# Editing a nanobody against the protease Prp

The target is the ribosomal processing cysteine protease Prp from Fusobacteriaceae.

Target sequence: MTEVVIIRKEGRIVFFSAEGHAGFAEHGEDIVCAALSTALQFPIAHLDEVLDIVPRYEISEDGLLKVDFRGVDLKGNDRELNVLLEMMYLTVKQLAREYSEFIKLVEKEEK

Starting nanobody, numbered sequentially along the chain: QVQLVESGGGLVQPGRSLRLSCAASGYGSFFVDRAWYRQAPGKQRELVASILSRRNTPYADSVKGRFTISRDNGKNTVYLQMNSLKPEDTAVYYCNVDFGGYWGQGTQVTVSS

Computed backbone of the complex, before any changes:
């Protein structure tokens, strides 16, 4: 079971995380794992090169990914970043609906 | 299909250097993240270094200033340059992509007199 957390502040995604990602890569669900991973990585894969944004990024030995934009200089590319993150969110939301035994999506609002 | 092949491990004396390589193939070449973990006998596996981009390369405190993670985009290969090796660096080193999703088989690094 992979749990994806999305945190919004004032309508914009400011943080996302994924945990437990290794659980379904073993057998029969490799395409689900690849699809989720592609969706999660898309908005950050070339973010530094394309938008000059360097988010806070953390992984752990348990396969945790955290990506945090709070307090990060967005270089005036707030709108572009928001588009990328919302496209990722809608893709993950659909995957979680279709593969609810493997993906759990949690949405939170700050303040 | 995701395949990760580590190489470059070995037995070296303290103070020496080794360079580990990990080549990703199959769908693994599309994952952006790369990480090195290590596991010493009787210990939990720990993150050594990861790379998302040129400016986003976190390191474990125990290796900062001694180890450098880098990548060759043309070869889908990530490297770990390990300088000033110490006995406490002795471990099996594992390549990882997709934030814990896929692992290589590991390469042994032994630092001993």
């Amino acid at each position: 079971m992979t749990e994806v957390v999305i945190i919004r502040k004032e309508g914009r995604i400011v943080f996302f995380s994924a945990e437990g990602h290794a659980g379904f890569a073993e057998h029969g669900e490799d395409i689900v794992c690849a699809a989720l991973s592609t969706a999660l990585q898309f908005p950050i894969a070339h973010l530094d090169e394309v938008l000059d944004i360097v988010p806070r990024y953390e992984i752990s030995e348990d396969g945790l990914l955290k990506v945090d934009f709070r307090g990060v200089d967005l270089k005036g590319n707030d709108r572009e970043l928001n588009v990328l993150l919302e496209m990722m969110y809608l893709t993950v939301k659909q995957l979680a609906r279709e593969y609810s035994e493997f993906i759990k999506l949690v949405e939170k609002e700050e303040k | 299909q995701v395949q990760l092949v580590e190489s470059g491990g070995g037995l070296v004396q303290p103070g020496r250097s080794l360079r580990l390589s990990c080549a990703a193939s199959g769908y693994g070449s599309f994952f952006v993240d790369r990480a090195w973990y290590r596991q010493a006998p009787g210990k939990q596996r720990e993150l050594v270094a990861s790379i998302l981009s040129r400016r986003n390369t976190p390191y474990a405190d125990s290796v900062k200033g001694r180890f450098t993670i880098s990548r060759d985009n043309g070869k889908n290969t990530v490297y770990l340059q390990m300088n000033s090796l110490k006995p406490e660096d002795t471990a099996v080193y594992y390549c990882n992509v997709d934030f814990g999703g896929y692992w290589g088989q590991g390469t042994q690094v032994t630092v001993s007199s």

All structures and binding effects here are computed, not measured, and may be mistaken.

## Step 1: Asp98Glu

Asp98Glu, in the binder's CDR3, lowers predicted affinity. Asp98 hydrogen-bonds to target His21, Ser37 and Gln41, whereas the glutamate variant cannot be placed reliably. Since the charge is unchanged, the likely problem is reach: an extra methylene could carry the carboxylate past its partners. The starting sequence remains the working design.

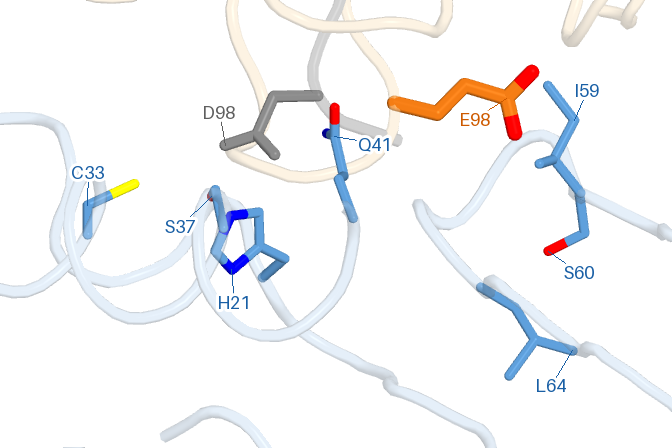
Asp98Glu laid onto the earlier design's pose, with the old side chain gray, the new one orange, and target residues including His21, Ser37 and Gln41 blue. Only one of the repeated predictions is pictured each time, with dashes for its possible hydrogen bonds; the text follows the consensus of the predictions, so the two can differ.

## Step 2: Gly101Ala

With Gly101Ala, also in CDR3, predicted affinity is about the same. Glycine and alanine both only graze target His21, Ala22 and Ala25, so the added methyl seems to find little to grip or disturb. Gly101 stays.

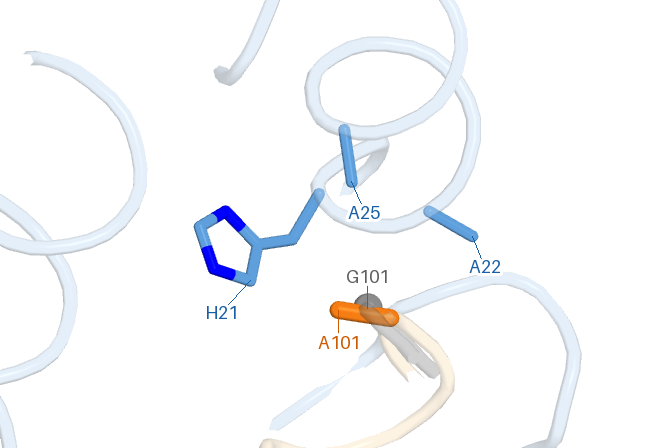
Gly101Ala beside target His21, Ala22 and Ala25.

## Step 3: Pro58Asn

The CDR2 edit Pro58Asn is predicted to be advantageous. Proline rests against target Tyr57 but cannot donate a hydrogen bond. Asparagine keeps that contact and also bonds to the backbone of Tyr57, which lies in a strand.

Elsewhere, binder Ser50 gains a backbone hydrogen bond with the same tyrosine, and the main chains of binder Phe99 and target Gly63 become bonded, although binder Leu52 leaves target Ile44. The added bonds plausibly outweigh that loss. Asn58 enters the working design.

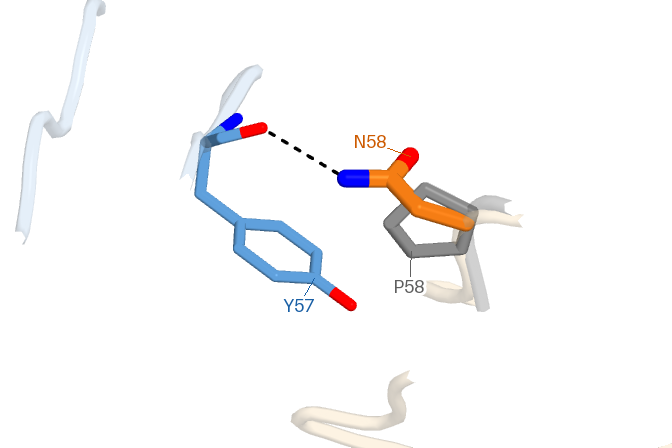
Pro58Asn next to target Tyr57.

## Step 4: Ser50Asn

Predicted affinity is much lower with Ser50Asn in CDR2. Serine makes both backbone and side-chain hydrogen bonds with target Tyr57 and nestles against it and target Ile59. Asparagine still touches and bonds to the tyrosine, but loses the backbone bond and the Ile59 contact.

Binder Asn58 also stops packing against that tyrosine, and framework residues Tyr37 and Arg45 lose their hydrogen bond and salt bridge to target Glu61. Such scattered losses suggest a shift in how the nanobody sits. Ser50 is retained.

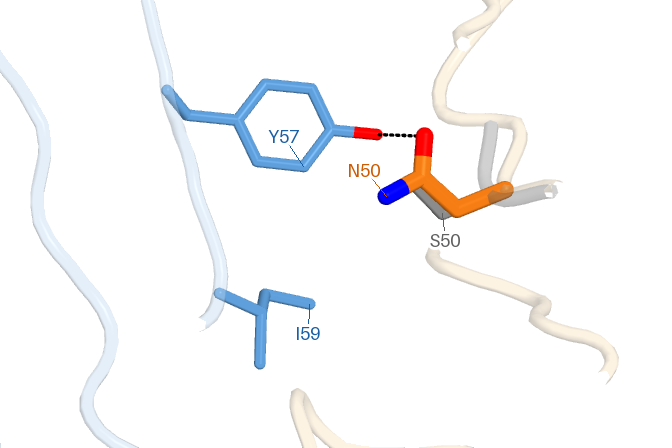
Ser50Asn with target Tyr57 and Ile59.

## Step 5: Ser50Trp

Ser50Trp is predicted to be severely damaging. Tryptophan touches target Tyr57 and Ile59, as serine does, but makes neither of serine's hydrogen bonds. Binder Asn56 loses its hold on target Val54 and Pro55, and binder Asn58 its bond to the target backbone. The bulky indole probably pushes CDR2 away from the strand, and the edit is dropped.

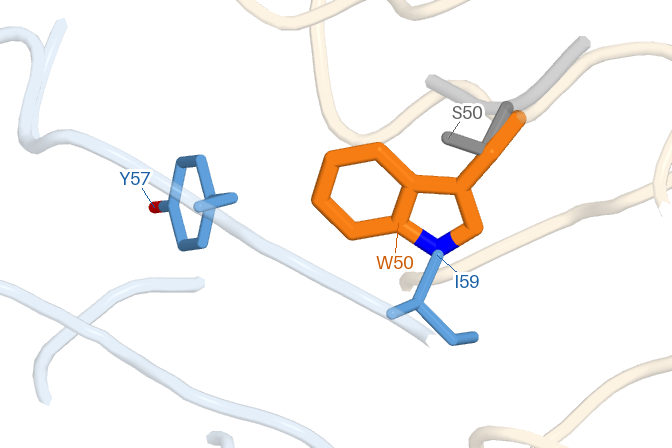
Ser50Trp alongside target Tyr57 and Ile59.

## Step 6: Phe99Met

In CDR3, Phe99Met is predicted to be tolerated, with no clear gain. Phenylalanine lies among target Gln41, Ile59, Gly63, Leu64 and Leu65. Methionine keeps Ile59, Gly63 and Leu65, along with the main-chain bond to Gly63, and reaches target His21.

Binder Asn58 gains a backbone bond with target Tyr57, while binder Asp98 loses its bond to target Gln41. A flexible hydrophobic chain can apparently stand in for the ring, but the working design keeps Phe99.

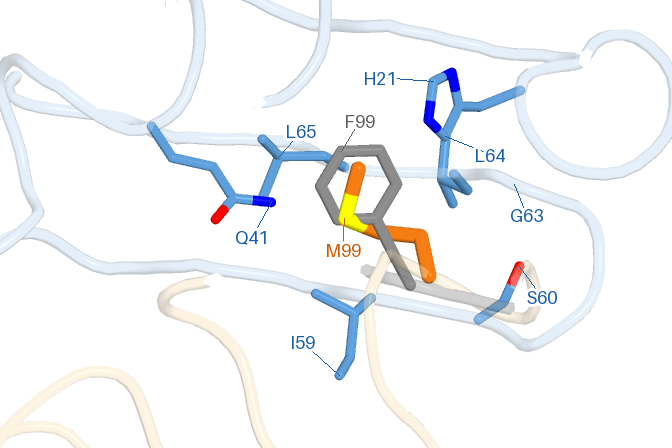
Phe99Met among target residues including His21, Ile59, Gly63 and Leu65.

## Step 7: Ser53Phe

Ser53Phe, in CDR2, sharply lowers predicted affinity. Serine sits against Asp48 on a target helix and hydrogen-bonds to it. No dependable arrangement emerges for the variant, so the cause is uncertain, but phenylalanine removes the hydroxyl and would put a large nonpolar ring beside a carboxylate. Ser53 stays.

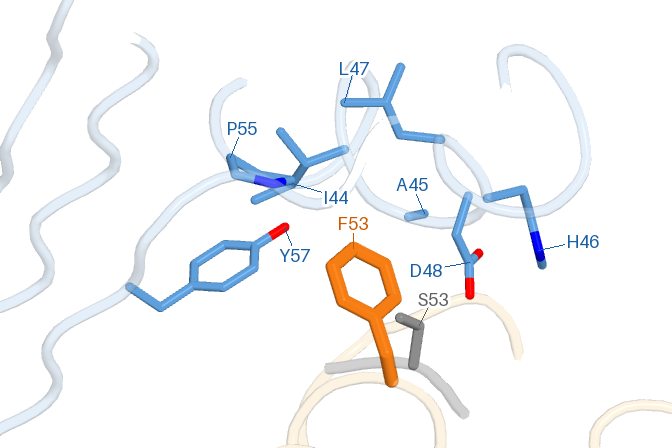
Ser53Phe near target residues including Ile44, Ala45 and Asp48.

## Step 8: Tyr27Leu

The CDR1 edit Tyr27Leu leaves predicted affinity essentially unchanged. Tyrosine touches target Ala34 and hydrogen-bonds to target Thr38, while leucine makes no lasting contact. Those interactions seem to contribute little: a bond visible in a model need not be an important one. The edit is not carried forward.

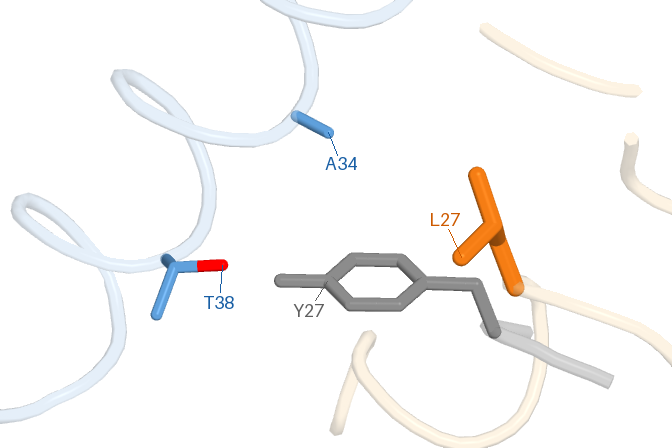
Tyr27Leu with target Ala34 and Thr38.

## Step 9: Asn56Asp

Asn56Asp, in CDR2, is predicted to be strongly damaging. Both side chains lie against target Val54 and Tyr57, but only asparagine bonds to the backbone of target Pro55. A proline's backbone offers only an acceptor, its carbonyl oxygen, so replacing an amide donor with a carboxylate probably leaves acceptors facing each other. Binder Phe99 also trades target Gln41 for Ala18. Asn56 is kept.

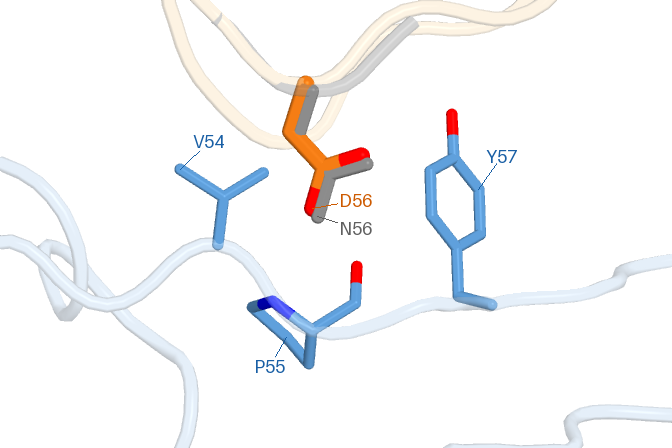
Asn56Asp beside target Val54, Pro55 and Tyr57.

## Step 10: Ser50Asp

Predicted affinity holds roughly steady with Ser50Asp. Aspartate preserves serine's hydrogen bonds with target Tyr57 and its packing against that residue and Ile59. Binder Asp33 gains a backbone bond with target Gln41, while binder Asn58 loses its bond to the target backbone and binder Phe99 its Gln41 contact.

Aspartate and asparagine are similar in size, so bulk alone cannot explain position 50. Preserving serine's contacts appears to matter more. With no clear gain, Ser50 remains.

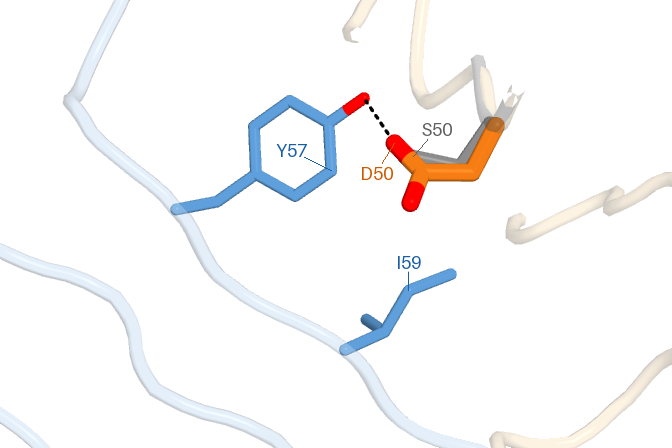
Ser50Asp next to target Tyr57 and Ile59.

## Step 11: Asn56His

With Asn56His, predicted affinity is far lower. Asparagine fits against target Val54 and Tyr57 while bonding to Pro55, but the histidine variant has no trustworthy placement. Histidine can donate a hydrogen bond, so this result and that of Asn56Asp suggest a need for a donor of a particular shape and reach. The working design is unchanged.

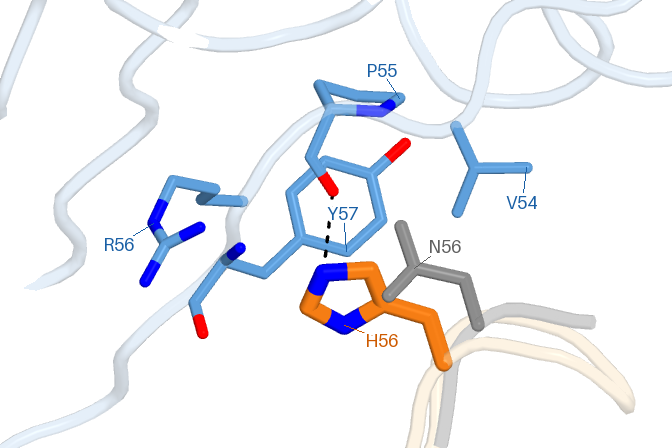
Asn56His with target Val54, Pro55, Arg56 and Tyr57.

## Step 12: Phe99Asn

Phe99Asn is predicted to be very damaging. Phenylalanine covers a patch that includes target Ile59 and Leu65, and with asparagine the binder's position becomes uncertain. Given the tolerance for methionine, the site probably needs nonpolar bulk, which a short polar amide cannot supply. Phe99 stays.

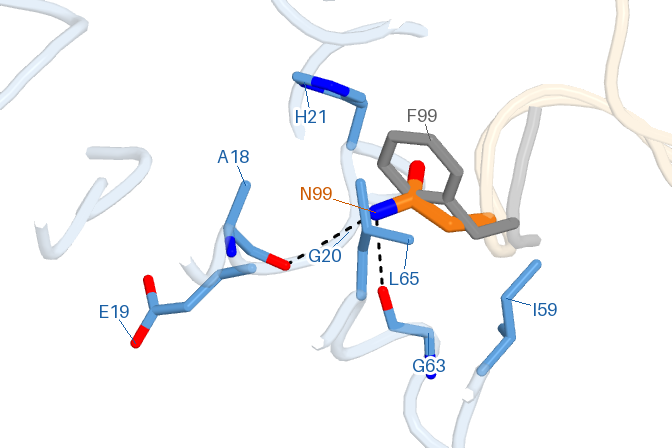
Phe99Asn amid target residues including His21, Ile59, Gly63 and Leu65.

## Step 13: Asp33Ile

Predicted affinity is higher with Asp33Ile in CDR1. Aspartate offers only a hydrogen bond to target Gln41. Isoleucine holds that partner through a backbone bond and adds packing against target Tyr57 and Ile59, a surface that plausibly suits a branched hydrocarbon better than a charge.

Binder Phe30 now meets target Thr38, and binder Leu52 regains target Ile44 and forms a backbone bond with target Tyr57. Ile33 joins Asn58 in the working design.

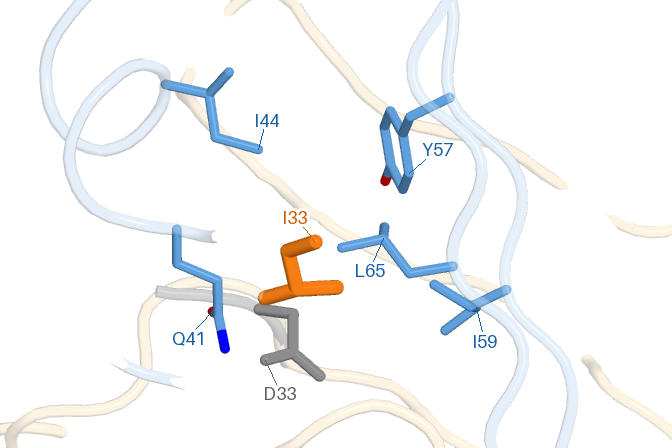
Asp33Ile among target Gln41, Ile44, Tyr57, Ile59 and Leu65.

## Step 14: Ala35Ile

Ala35Ile, in CDR1, gives lower predicted affinity. Alanine only just reaches target Ile59, whereas isoleucine sits against it, and binder Phe99 picks up target Ala18. However, binder Tyr27 loses target Ala34 and Thr38, and Phe99 its main-chain bond to target Gly63. Making room for the larger side chain may cost more than the new packing returns, and Ala35 is retained.

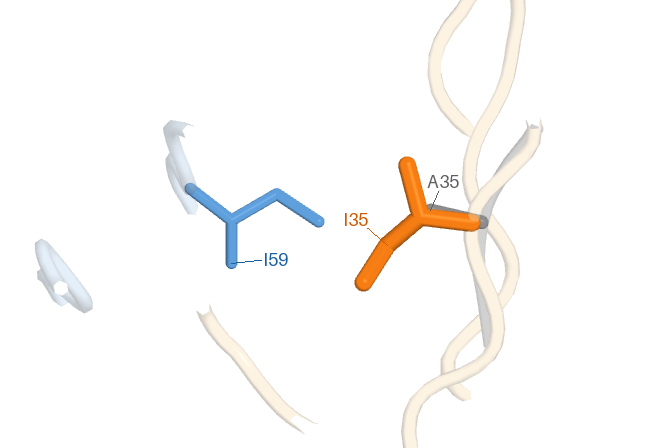
Ala35Ile beside target Ile59.

## Step 15: Ala35Phe

Ala35Phe brings a large drop in predicted affinity. The ring makes fuller contact with target Ile59 than alanine does, but binder Ile33 loses that same partner. Binder Tyr37 and Arg45 also lose their polar links to target Glu61. Both edits at position 35 suggest that added bulk disturbs the surrounding fit, and alanine stays.

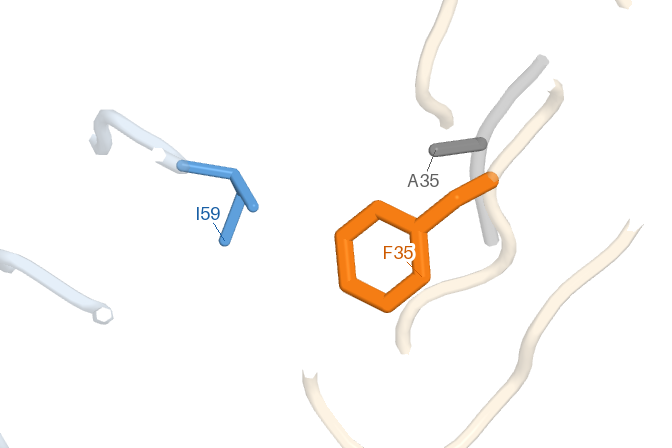
Ala35Phe with target Ile59.

## Step 16: Ser50Ala

Ser50Ala is predicted to be damaging. Alanine keeps the backbone bond with target Tyr57 and the contact with target Ile59, but loses serine's side-chain bond and packing with the tyrosine. Binder Ile51 loses a backbone bond with that tyrosine as binder Asn56 gains one, and binder Phe30 leaves target Thr38. Being small appears insufficient here without a suitably placed polar group. Ser50 is kept.

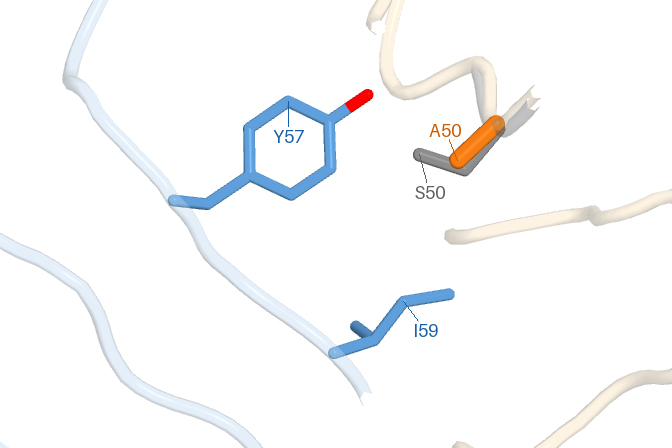
Ser50Ala near target Tyr57 and Ile59.

## Step 17: Ile33Tyr

Predicted affinity is much lower after Ile33Tyr. Tyrosine retains target Ile59 but gives up isoleucine's contact with target Tyr57 and backbone bond with target Gln41. Also lost are the hydrogen bonds from binder Tyr27 and Val32 to target Thr38 and Gln41, and the salt bridge from binder Arg45 to target Glu61. The long, rigid ring probably fits poorly where a compact side chain sits well. Ile33 remains.

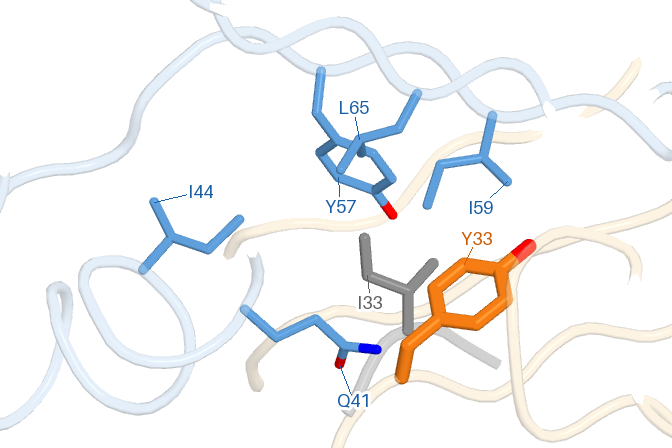
Ile33Tyr among target Gln41, Ile44, Tyr57, Ile59 and Leu65.

## Step 18: Val32Lys

Val32Lys, in CDR1, is predicted to be advantageous. Valine touches target Ala45 and makes a backbone bond with target Gln41. Lysine instead lies along target Ser37, Thr38 and Gln41 and hydrogen-bonds to the serine and threonine. It forms no salt bridge, so the benefit probably comes from a long chain delivering a donor to this polar helix face.

Binder Phe31 gains contact with target Thr38, and binder Arg55 a backbone bond with target Asp48. In exchange, binder Tyr27 and Phe30 lose their links to Thr38, and binder Phe99 its main-chain bond to target Gly63. The working design takes Lys32.

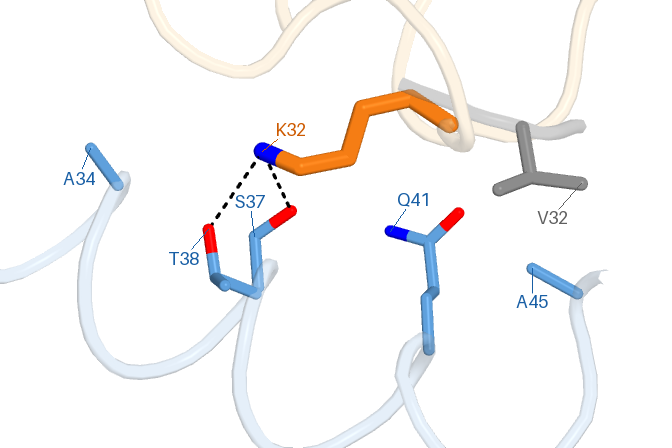
Val32Lys alongside target Ala34, Ser37, Thr38, Gln41 and Ala45.

## The design with Val32Lys, Asp33Ile and Pro58Asn

The best design overall carries these three edits, and its predicted affinity is much higher than that of the starting nanobody. Its interface is modelled with confidence.

Final sequence: QVQLVESGGGLVQPGRSLRLSCAASGYGSFFKIRAWYRQAPGKQRELVASILSRRNTNYADSVKGRFTISRDNGKNTVYLQMNSLKPEDTAVYYCNVDFGGYWGQGTQVTVSS

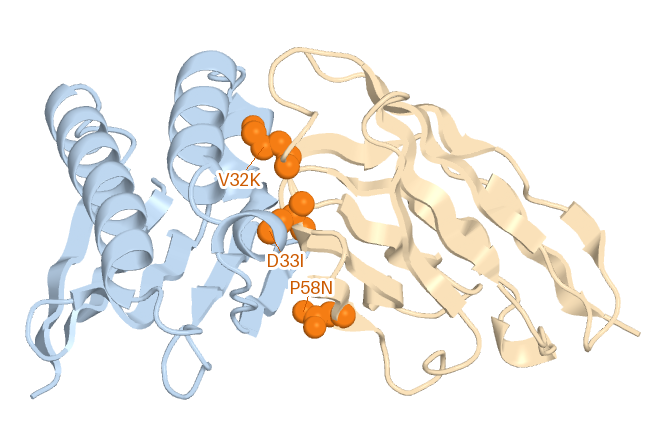
The whole final complex, with the target pale blue, the binder pale orange, and the side chains from Val32Lys, Asp33Ile and Pro58Asn as orange spheres.

## What this target wants from a binder

Around the target strand bearing Tyr57 and Ile59, the predictions favor well-placed hydrogen bonds beside hydrophobic packing. On the binder, that means serine or aspartate at 50 and asparagines at 56 and 58 to engage the target backbone. Nonpolar cover comes from binder Ile33, Leu47 and Leu52, with phenylalanine or methionine at 99.

On the target's helices, they favor polar side chains of suitable length: binder Asp98 for target His21, Ser37 and Gln41, binder Lys32 for target Ser37 and Thr38, and binder Ser53 for target Asp48. The model also pairs binder Arg55 with target Asp52, and binder Tyr37 and Arg45 with target Glu61, although no edit tests these directly.

The predictions disfavor added bulk at binder position 35, large rings at 33, 50 and 53, and a short polar residue at 99. They also warn against seemingly mild swaps that disturb a hydrogen bond, such as glutamate at 98, aspartate or histidine at 56, and asparagine or alanine at 50. Positions 27 and 101 appear less demanding, on the evidence of one edit each.